# Nanobody design against a bacterial dienelactone hydrolase domain-containing protein

Target, a bacterial dienelactone hydrolase domain-containing protein: MTDILLPPSGTGPGVLVAHPWWGLNRTIRDYGAALAERGFVVALPDLFEGDLTTSIETAETQIRKHWESATPRLDAALDALGEHRAVTGNGLCAVGFSFGGFHLLEAIERGDNRIARLVVYYATHPLPDQHVPIQAHLAADDPYESQADMDALTANLGTMAHSYAGTTHWFAEADRPEYNRGAATLAFERTVEFLKAP

Starting nanobody, numbered sequentially along the chain: QVQLQESGGGLVQAGGSLRLSCAASGIPIRRNTNAWYRQTPGKQRERIAIINRGGSTEYVDSVKGRFTISRDDAKNTMYLQMNSLIPEDTAVYYCNLIIEFADVKIDFWGRGTQVTVSS

All structures and outcomes here come from computation, and none is an experimental measurement.

1. With the starting nanobody as the template, what happens on changing isoleucine 106 to valine and phenylalanine 108 to tyrosine in its third binding loop, CDR3? Result: predicted binding is reduced, and the template stays. One side chain shortens and the other gains a hydroxyl, but neither design is reliably placed on the target, so contacts cannot explain the loss.

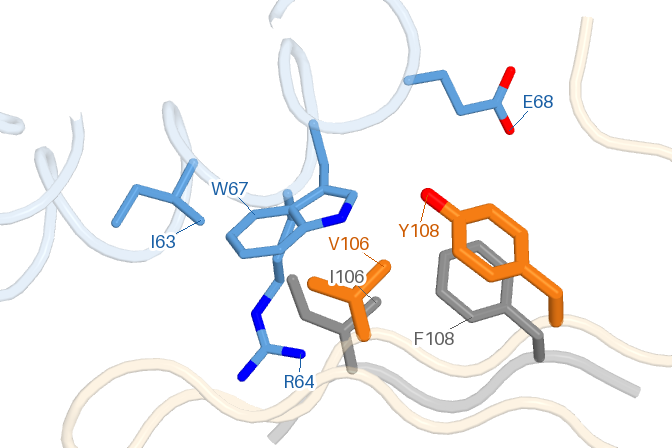
Isoleucine 106 to valine and phenylalanine 108 to tyrosine, with old side chains gray, new ones orange, and target Ile63, Arg64, Trp67 and Glu68 blue. Only one of the repeated predictions is pictured each time, with dashes for its possible hydrogen bonds; the text goes by what most predictions agree on, which may be fewer bonds.

2. What follows from changing valine 104 to aspartate and lysine 105 to aspartate in CDR3? Result: a predicted loss, so neither mutation is kept. The loop becomes more negative, but with its binding geometry uncertain, neither aspartate can be singled out.

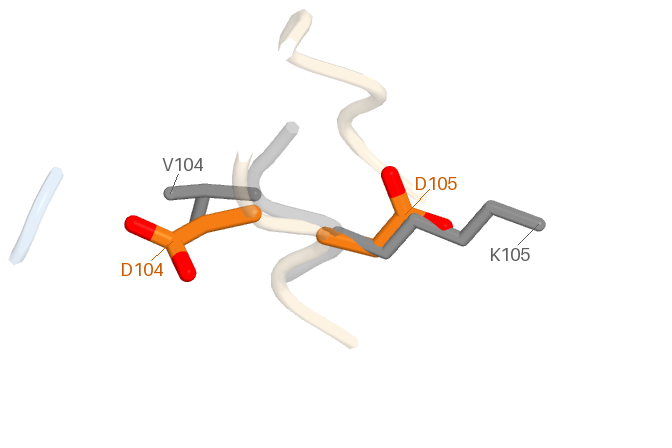
Valine 104 to aspartate and lysine 105 to aspartate, with the template overlaid on the mutant's pose.

3. How does isoleucine 99 to arginine in CDR3 fare? Result: the mutant is a poorer predicted binder and is set aside. A long, charged side chain replaces a hydrophobic one, though there is no dependable model of what either touches.

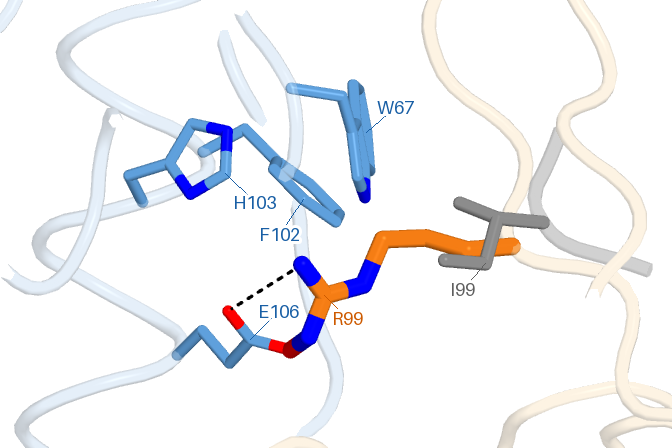
Isoleucine 99 to arginine, with target Trp67, Phe102, His103 and Glu106.

4. What about isoleucine 99 to tyrosine together with valine 104 to tyrosine? Result: the pair is expected to reduce affinity and is dropped. Both mutations add aromatic bulk to CDR3, but the nanobody's placement is too uncertain to say whether crowding is responsible.

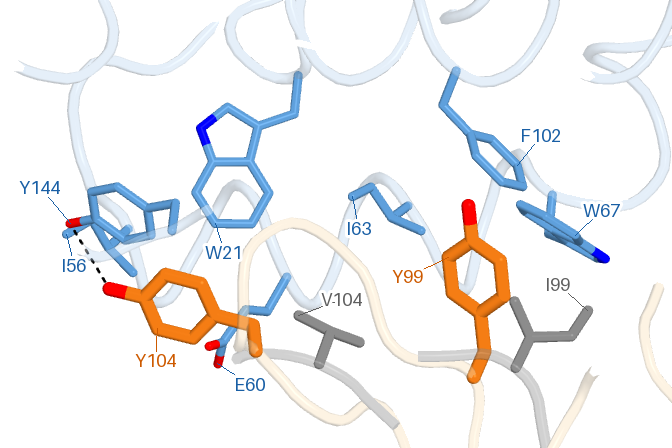
Isoleucine 99 to tyrosine and valine 104 to tyrosine, with target residues including Trp21, Glu60, Trp67 and Phe102.

5. What does arginine 53 to leucine do in CDR2? Result: predicted binding is essentially unchanged, and the template stays. Removing this positive charge has little apparent cost here, although neither design has a well-defined position on the target.

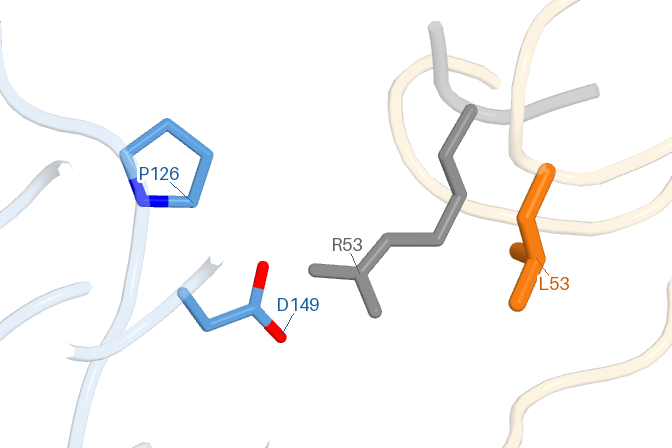
Arginine 53 to leucine, with target Pro126 and Asp149.

6. What is the effect of phenylalanine 101 to leucine with aspartate 103 to serine in CDR3? Result: a predicted loss, and both are discarded. An aromatic ring and a negative charge disappear together, and the uncertain models cannot separate their effects.

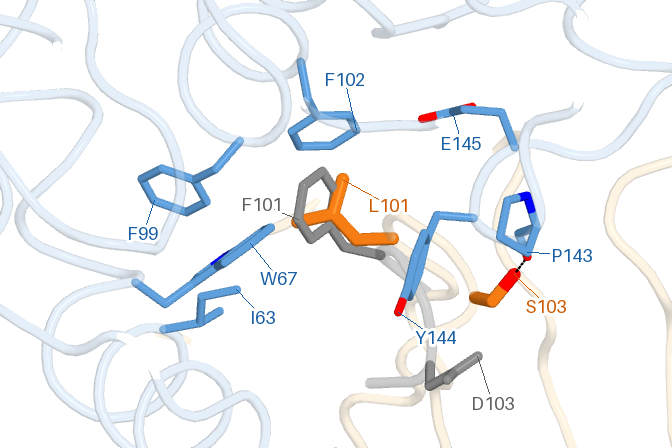
Phenylalanine 101 to leucine and aspartate 103 to serine, with target residues including Trp67, Phe99, Phe102 and Tyr144.

7. How does phenylalanine 101 to serine fare alone? Result: predicted binding is reduced, so the nanobody keeps Phe101. This suggests that a large hydrophobic side chain suits the position better than a small polar one, though no reliable contacts confirm it in this comparison.

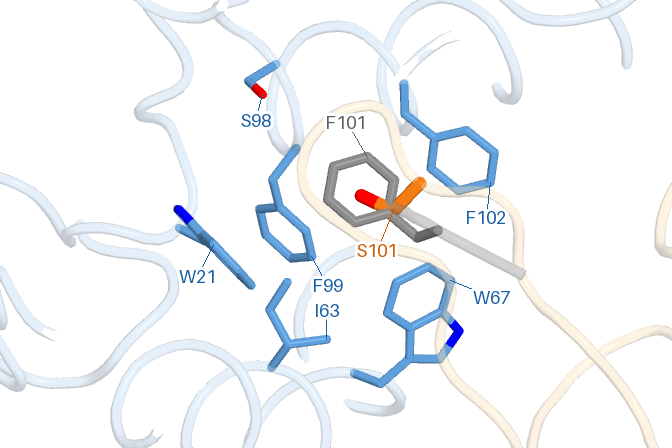
Phenylalanine 101 to serine, with target Trp21, Ile63, Trp67, Ser98, Phe99 and Phe102.

8. What happens with arginine 53 to isoleucine in CDR2? Result: predicted binding is about the same, and the mutation is not adopted. The nanobody's Ile53 makes no consistent contact with the target and, like leucine, offers no evident advantage.

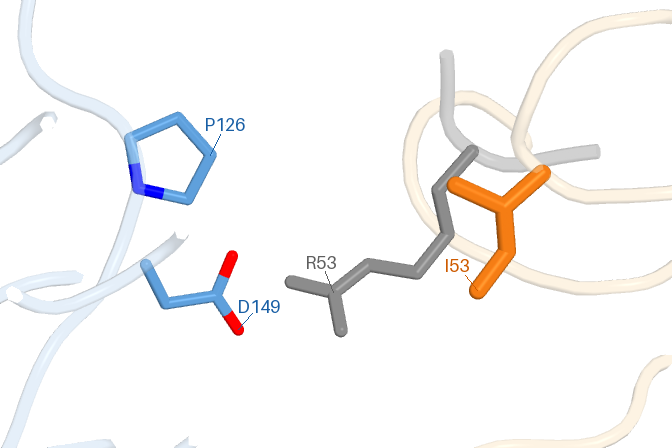
Arginine 53 to isoleucine, with target Pro126 and Asp149.

9. What does valine 104 to tyrosine do by itself in CDR3? Result: it is expected to reduce affinity, so valine stays. This tyrosine may therefore have contributed to the loss in mutant 4, but the binding geometry is too doubtful to show how.

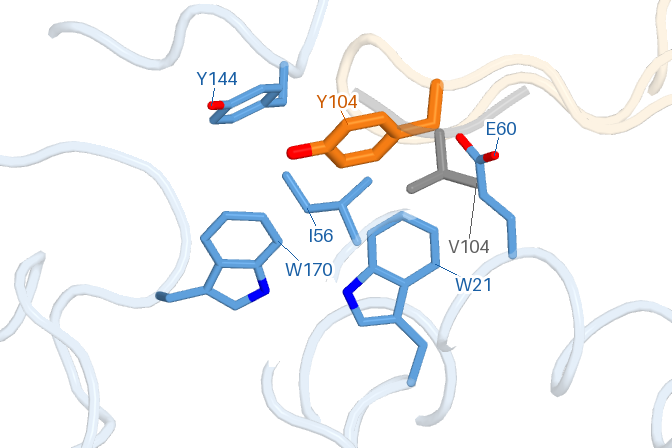
Valine 104 to tyrosine, with the template overlaid on the mutant's pose, alongside target Trp21, Ile56, Glu60, Tyr144 and Trp170.

10. What about proline 28 to lysine in CDR1? Result: a predicted gain, and this mutant becomes the template. The proline's contacts cannot be assigned, whereas the new lysine rests against target Glu109 and Arg110. Its positive charge may suit the glutamate, although no salt bridge is seen, and removing proline may also let the loop adjust.

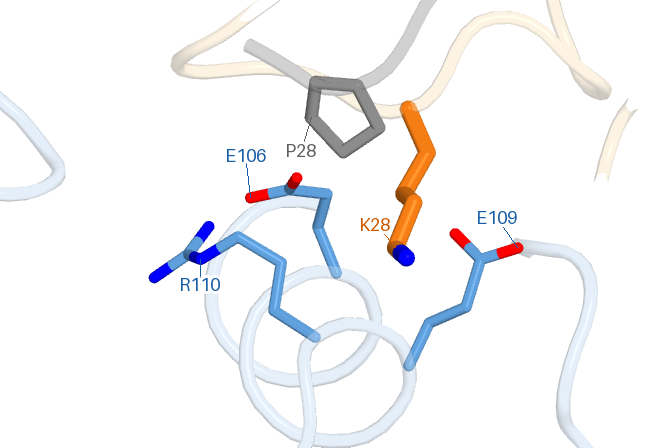
Proline 28 to lysine, with target Glu106, Glu109 and Arg110.

11. How does this template respond to arginine 30 to methionine in CDR1? Result: the mutant is a poorer predicted binder and is dropped. The template's Arg30 forms a salt bridge with target Glu109, while the mutant can no longer be placed reliably. Methionine has no charge, suggesting that this ion pair helps anchor the loop.

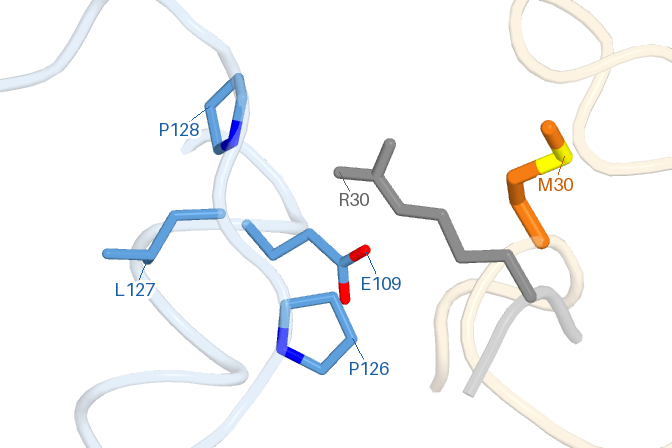
Arginine 30 to methionine, with target Glu109, Pro126, Leu127 and Pro128.

12. What follows from alanine 102 to glutamine with lysine 105 to asparagine in CDR3? Result: predicted binding is improved, and both mutations enter the template. The nanobody's Gln102 keeps alanine's packing against target Trp21 and Tyr144, reaches target His169, and hydrogen bonds to that histidine and target Ser98. Position 105 retains its backbone hydrogen bond to target Arg64. Elsewhere, nanobody Arg30 gains a hydrogen bond to the backbone of target Leu127, while nanobody Ile106 and Phe108 settle against target Arg64 and Trp67, respectively. Glutamine's reach and polar amide offer a plausible explanation, but neither mutation is tested alone.

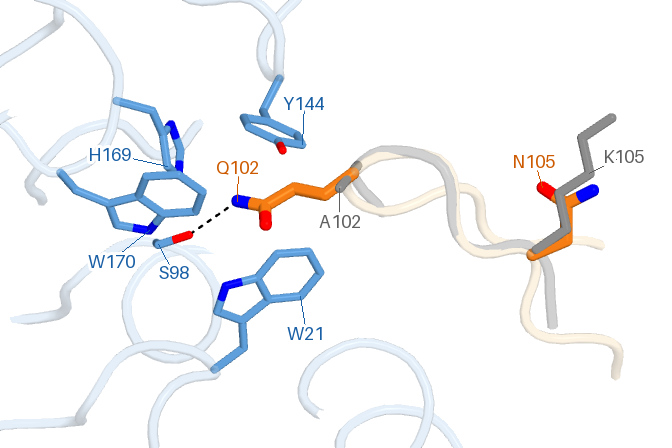
Alanine 102 to glutamine and lysine 105 to asparagine, with target Trp21, Ser98, Tyr144, His169 and Trp170.

13. What is the effect of isoleucine 99 to glutamate in CDR3? Result: a predicted loss, so isoleucine stays. Isoleucine lies against target Trp67. Glutamate keeps that contact, hydrogen bonds to the tryptophan and touches target Phe102, but brings its negative charge near target Glu106. In CDR1, Lys28 loses its contact with target Glu109, Arg30 its bond to target Leu127, and Arg31 its contact with target Phe102. Repulsion may outweigh the added bond. Together with the arginine mutant, this points to a preference for a nonpolar side chain.

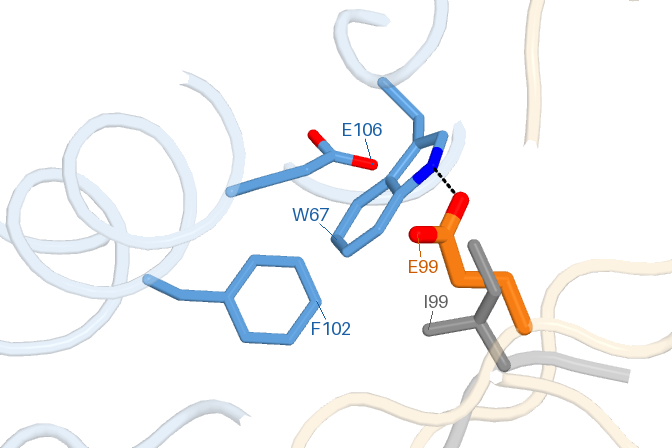
Isoleucine 99 to glutamate, with target Trp67, Phe102 and Glu106.

14. What does isoleucine 29 to threonine do in CDR1? Result: it is expected to reduce affinity and is not kept. Neither residue consistently touches the target, yet neighboring Arg30 loses its hydrogen bond to the backbone of target Leu127. The larger, nonpolar isoleucine may help hold the loop in shape.

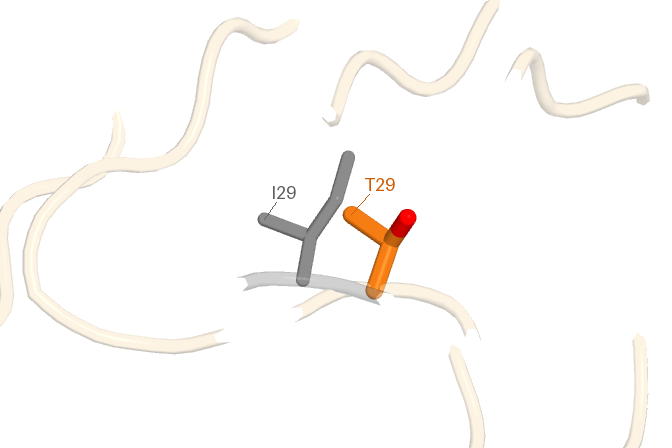
Isoleucine 29 to threonine, with no target residue near enough to draw.

15. How does arginine 53 to lysine fare in CDR2? Result: predicted binding is reduced, and arginine stays. In this template it forms a salt bridge with target Asp149, which lysine only grazes. Nanobody Arg30 also loses its bonds to target Glu109 and Leu127, and nanobody Arg31 leaves target Phe102. Arginine's longer reach and broad charged tip may matter once the nanobody sits this way, which would fit the neutral outcomes of leucine and isoleucine in the poorly placed starting design.

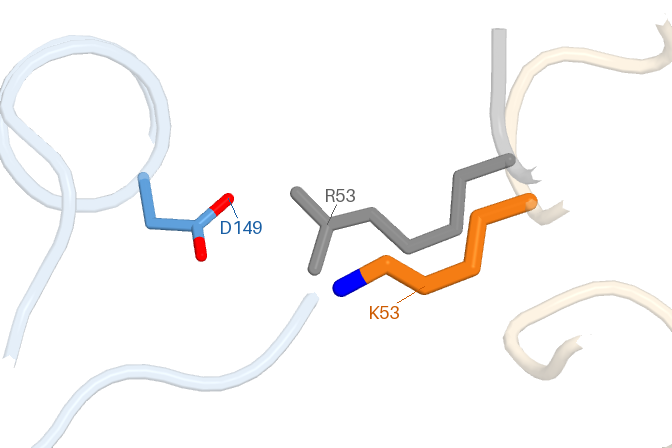
Arginine 53 to lysine, with target Asp149.

16. What happens with phenylalanine 101 to histidine in CDR3? Result: this is a poorer predicted binder, and the template stays. Phenylalanine nestles among target Ile63, Trp67, Ser98, Phe99 and Phe102, while histidine keeps only the aromatic partners. Nanobody Asp103 gains contact with target Tyr144, but nanobody Arg30 loses its bond to target Leu127. As with serine, a smaller, more polar side chain seems less suited to this largely hydrophobic pocket.

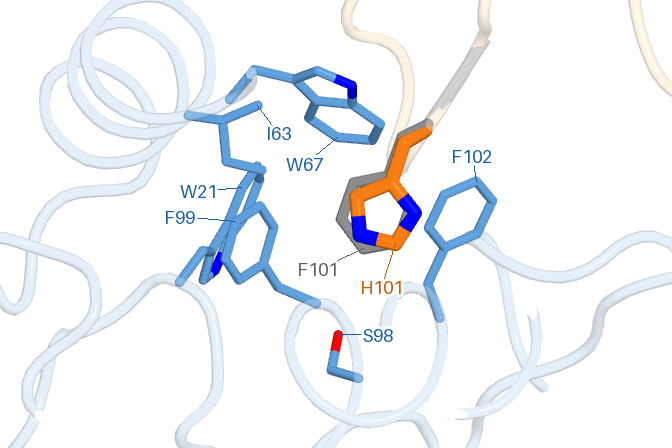
Phenylalanine 101 to histidine, with target Trp21, Ile63, Trp67, Ser98, Phe99 and Phe102.

17. What about asparagine 34 to leucine in CDR1? Result: a large predicted gain, and the mutant becomes the template. Neither side chain makes lasting contact with the target, so contacts do not explain it. Leucine might improve packing within the nanobody and steady its loops, but that is conjecture.

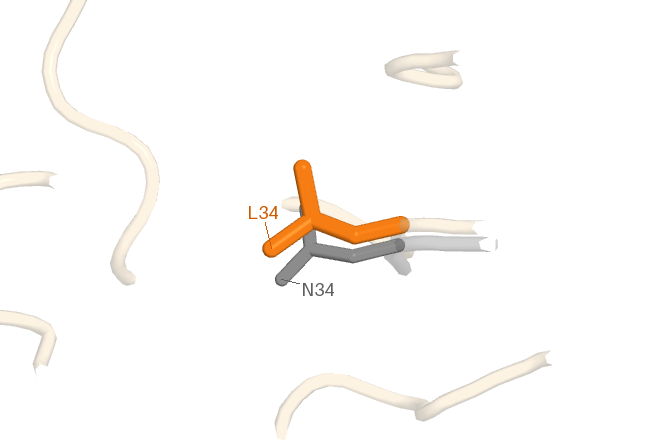
Asparagine 34 to leucine, with no target residue near enough to draw.

18. What follows from arginine 31 to histidine in CDR1? Result: the mutation is expected to reduce affinity greatly and is discarded. Arginine lies along target Phe102, His125 and Pro126. Histidine keeps only the proline contact and adds a hydrogen bond to target Glu109. Nanobody Lys28 gains a salt bridge to that glutamate, while nanobody Arg30 loses its bond to target Leu127. The new polar contacts apparently cannot replace the packing of arginine's long side chain.

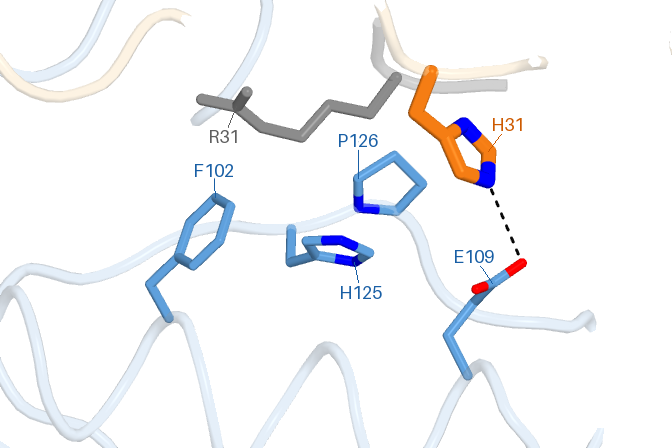
Arginine 31 to histidine, with target Phe102, Glu109, His125 and Pro126.

The best design is mutant 17, which carries proline 28 to lysine, asparagine 34 to leucine, alanine 102 to glutamine and lysine 105 to asparagine. It is a far better predicted binder than the starting nanobody, and its interface is modelled with moderate confidence.

Final nanobody: QVQLQESGGGLVQAGGSLRLSCAASGIKIRRNTLAWYRQTPGKQRERIAIINRGGSTEYVDSVKGRFTISRDDAKNTMYLQMNSLIPEDTAVYYCNLIIEFQDVNIDFWGRGTQVTVSS

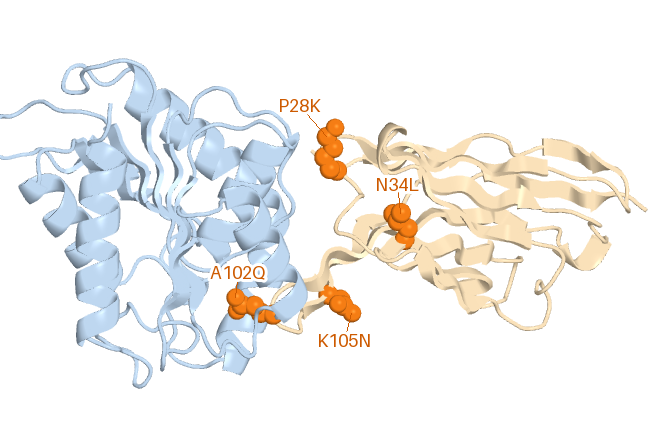
The final complex, with the target pale blue, the nanobody pale orange and side chains that differ from the start as orange spheres.

Against this target, the predictions favor a CDR3 that meets an aromatic surface with mostly hydrophobic side chains. Nanobody Phe101 occupies the pocket around target Trp67, Phe99 and Phe102. Nanobody Ile99, Ile106 and Phe108 also gather around that tryptophan, and nanobody Val104 rests on target Glu60 and Arg64. Nanobody Gln102, favored together with Asn105, supplies an amide for target Ser98 and His169.

In the other loops, the predictions favor long, positively charged side chains: Lys28 and Arg30 at target Glu109, Arg31 along target Phe102, His125 and Pro126, and Arg53 at target Asp149. They also favor the nanobody's nonpolar Ile29 and especially Leu34, although neither consistently touches the target. They argue against a charge at nanobody position 99, a smaller polar residue at 101, tyrosine at 104, paired aspartates at 104 and 105, and replacing an arginine that already engages the target.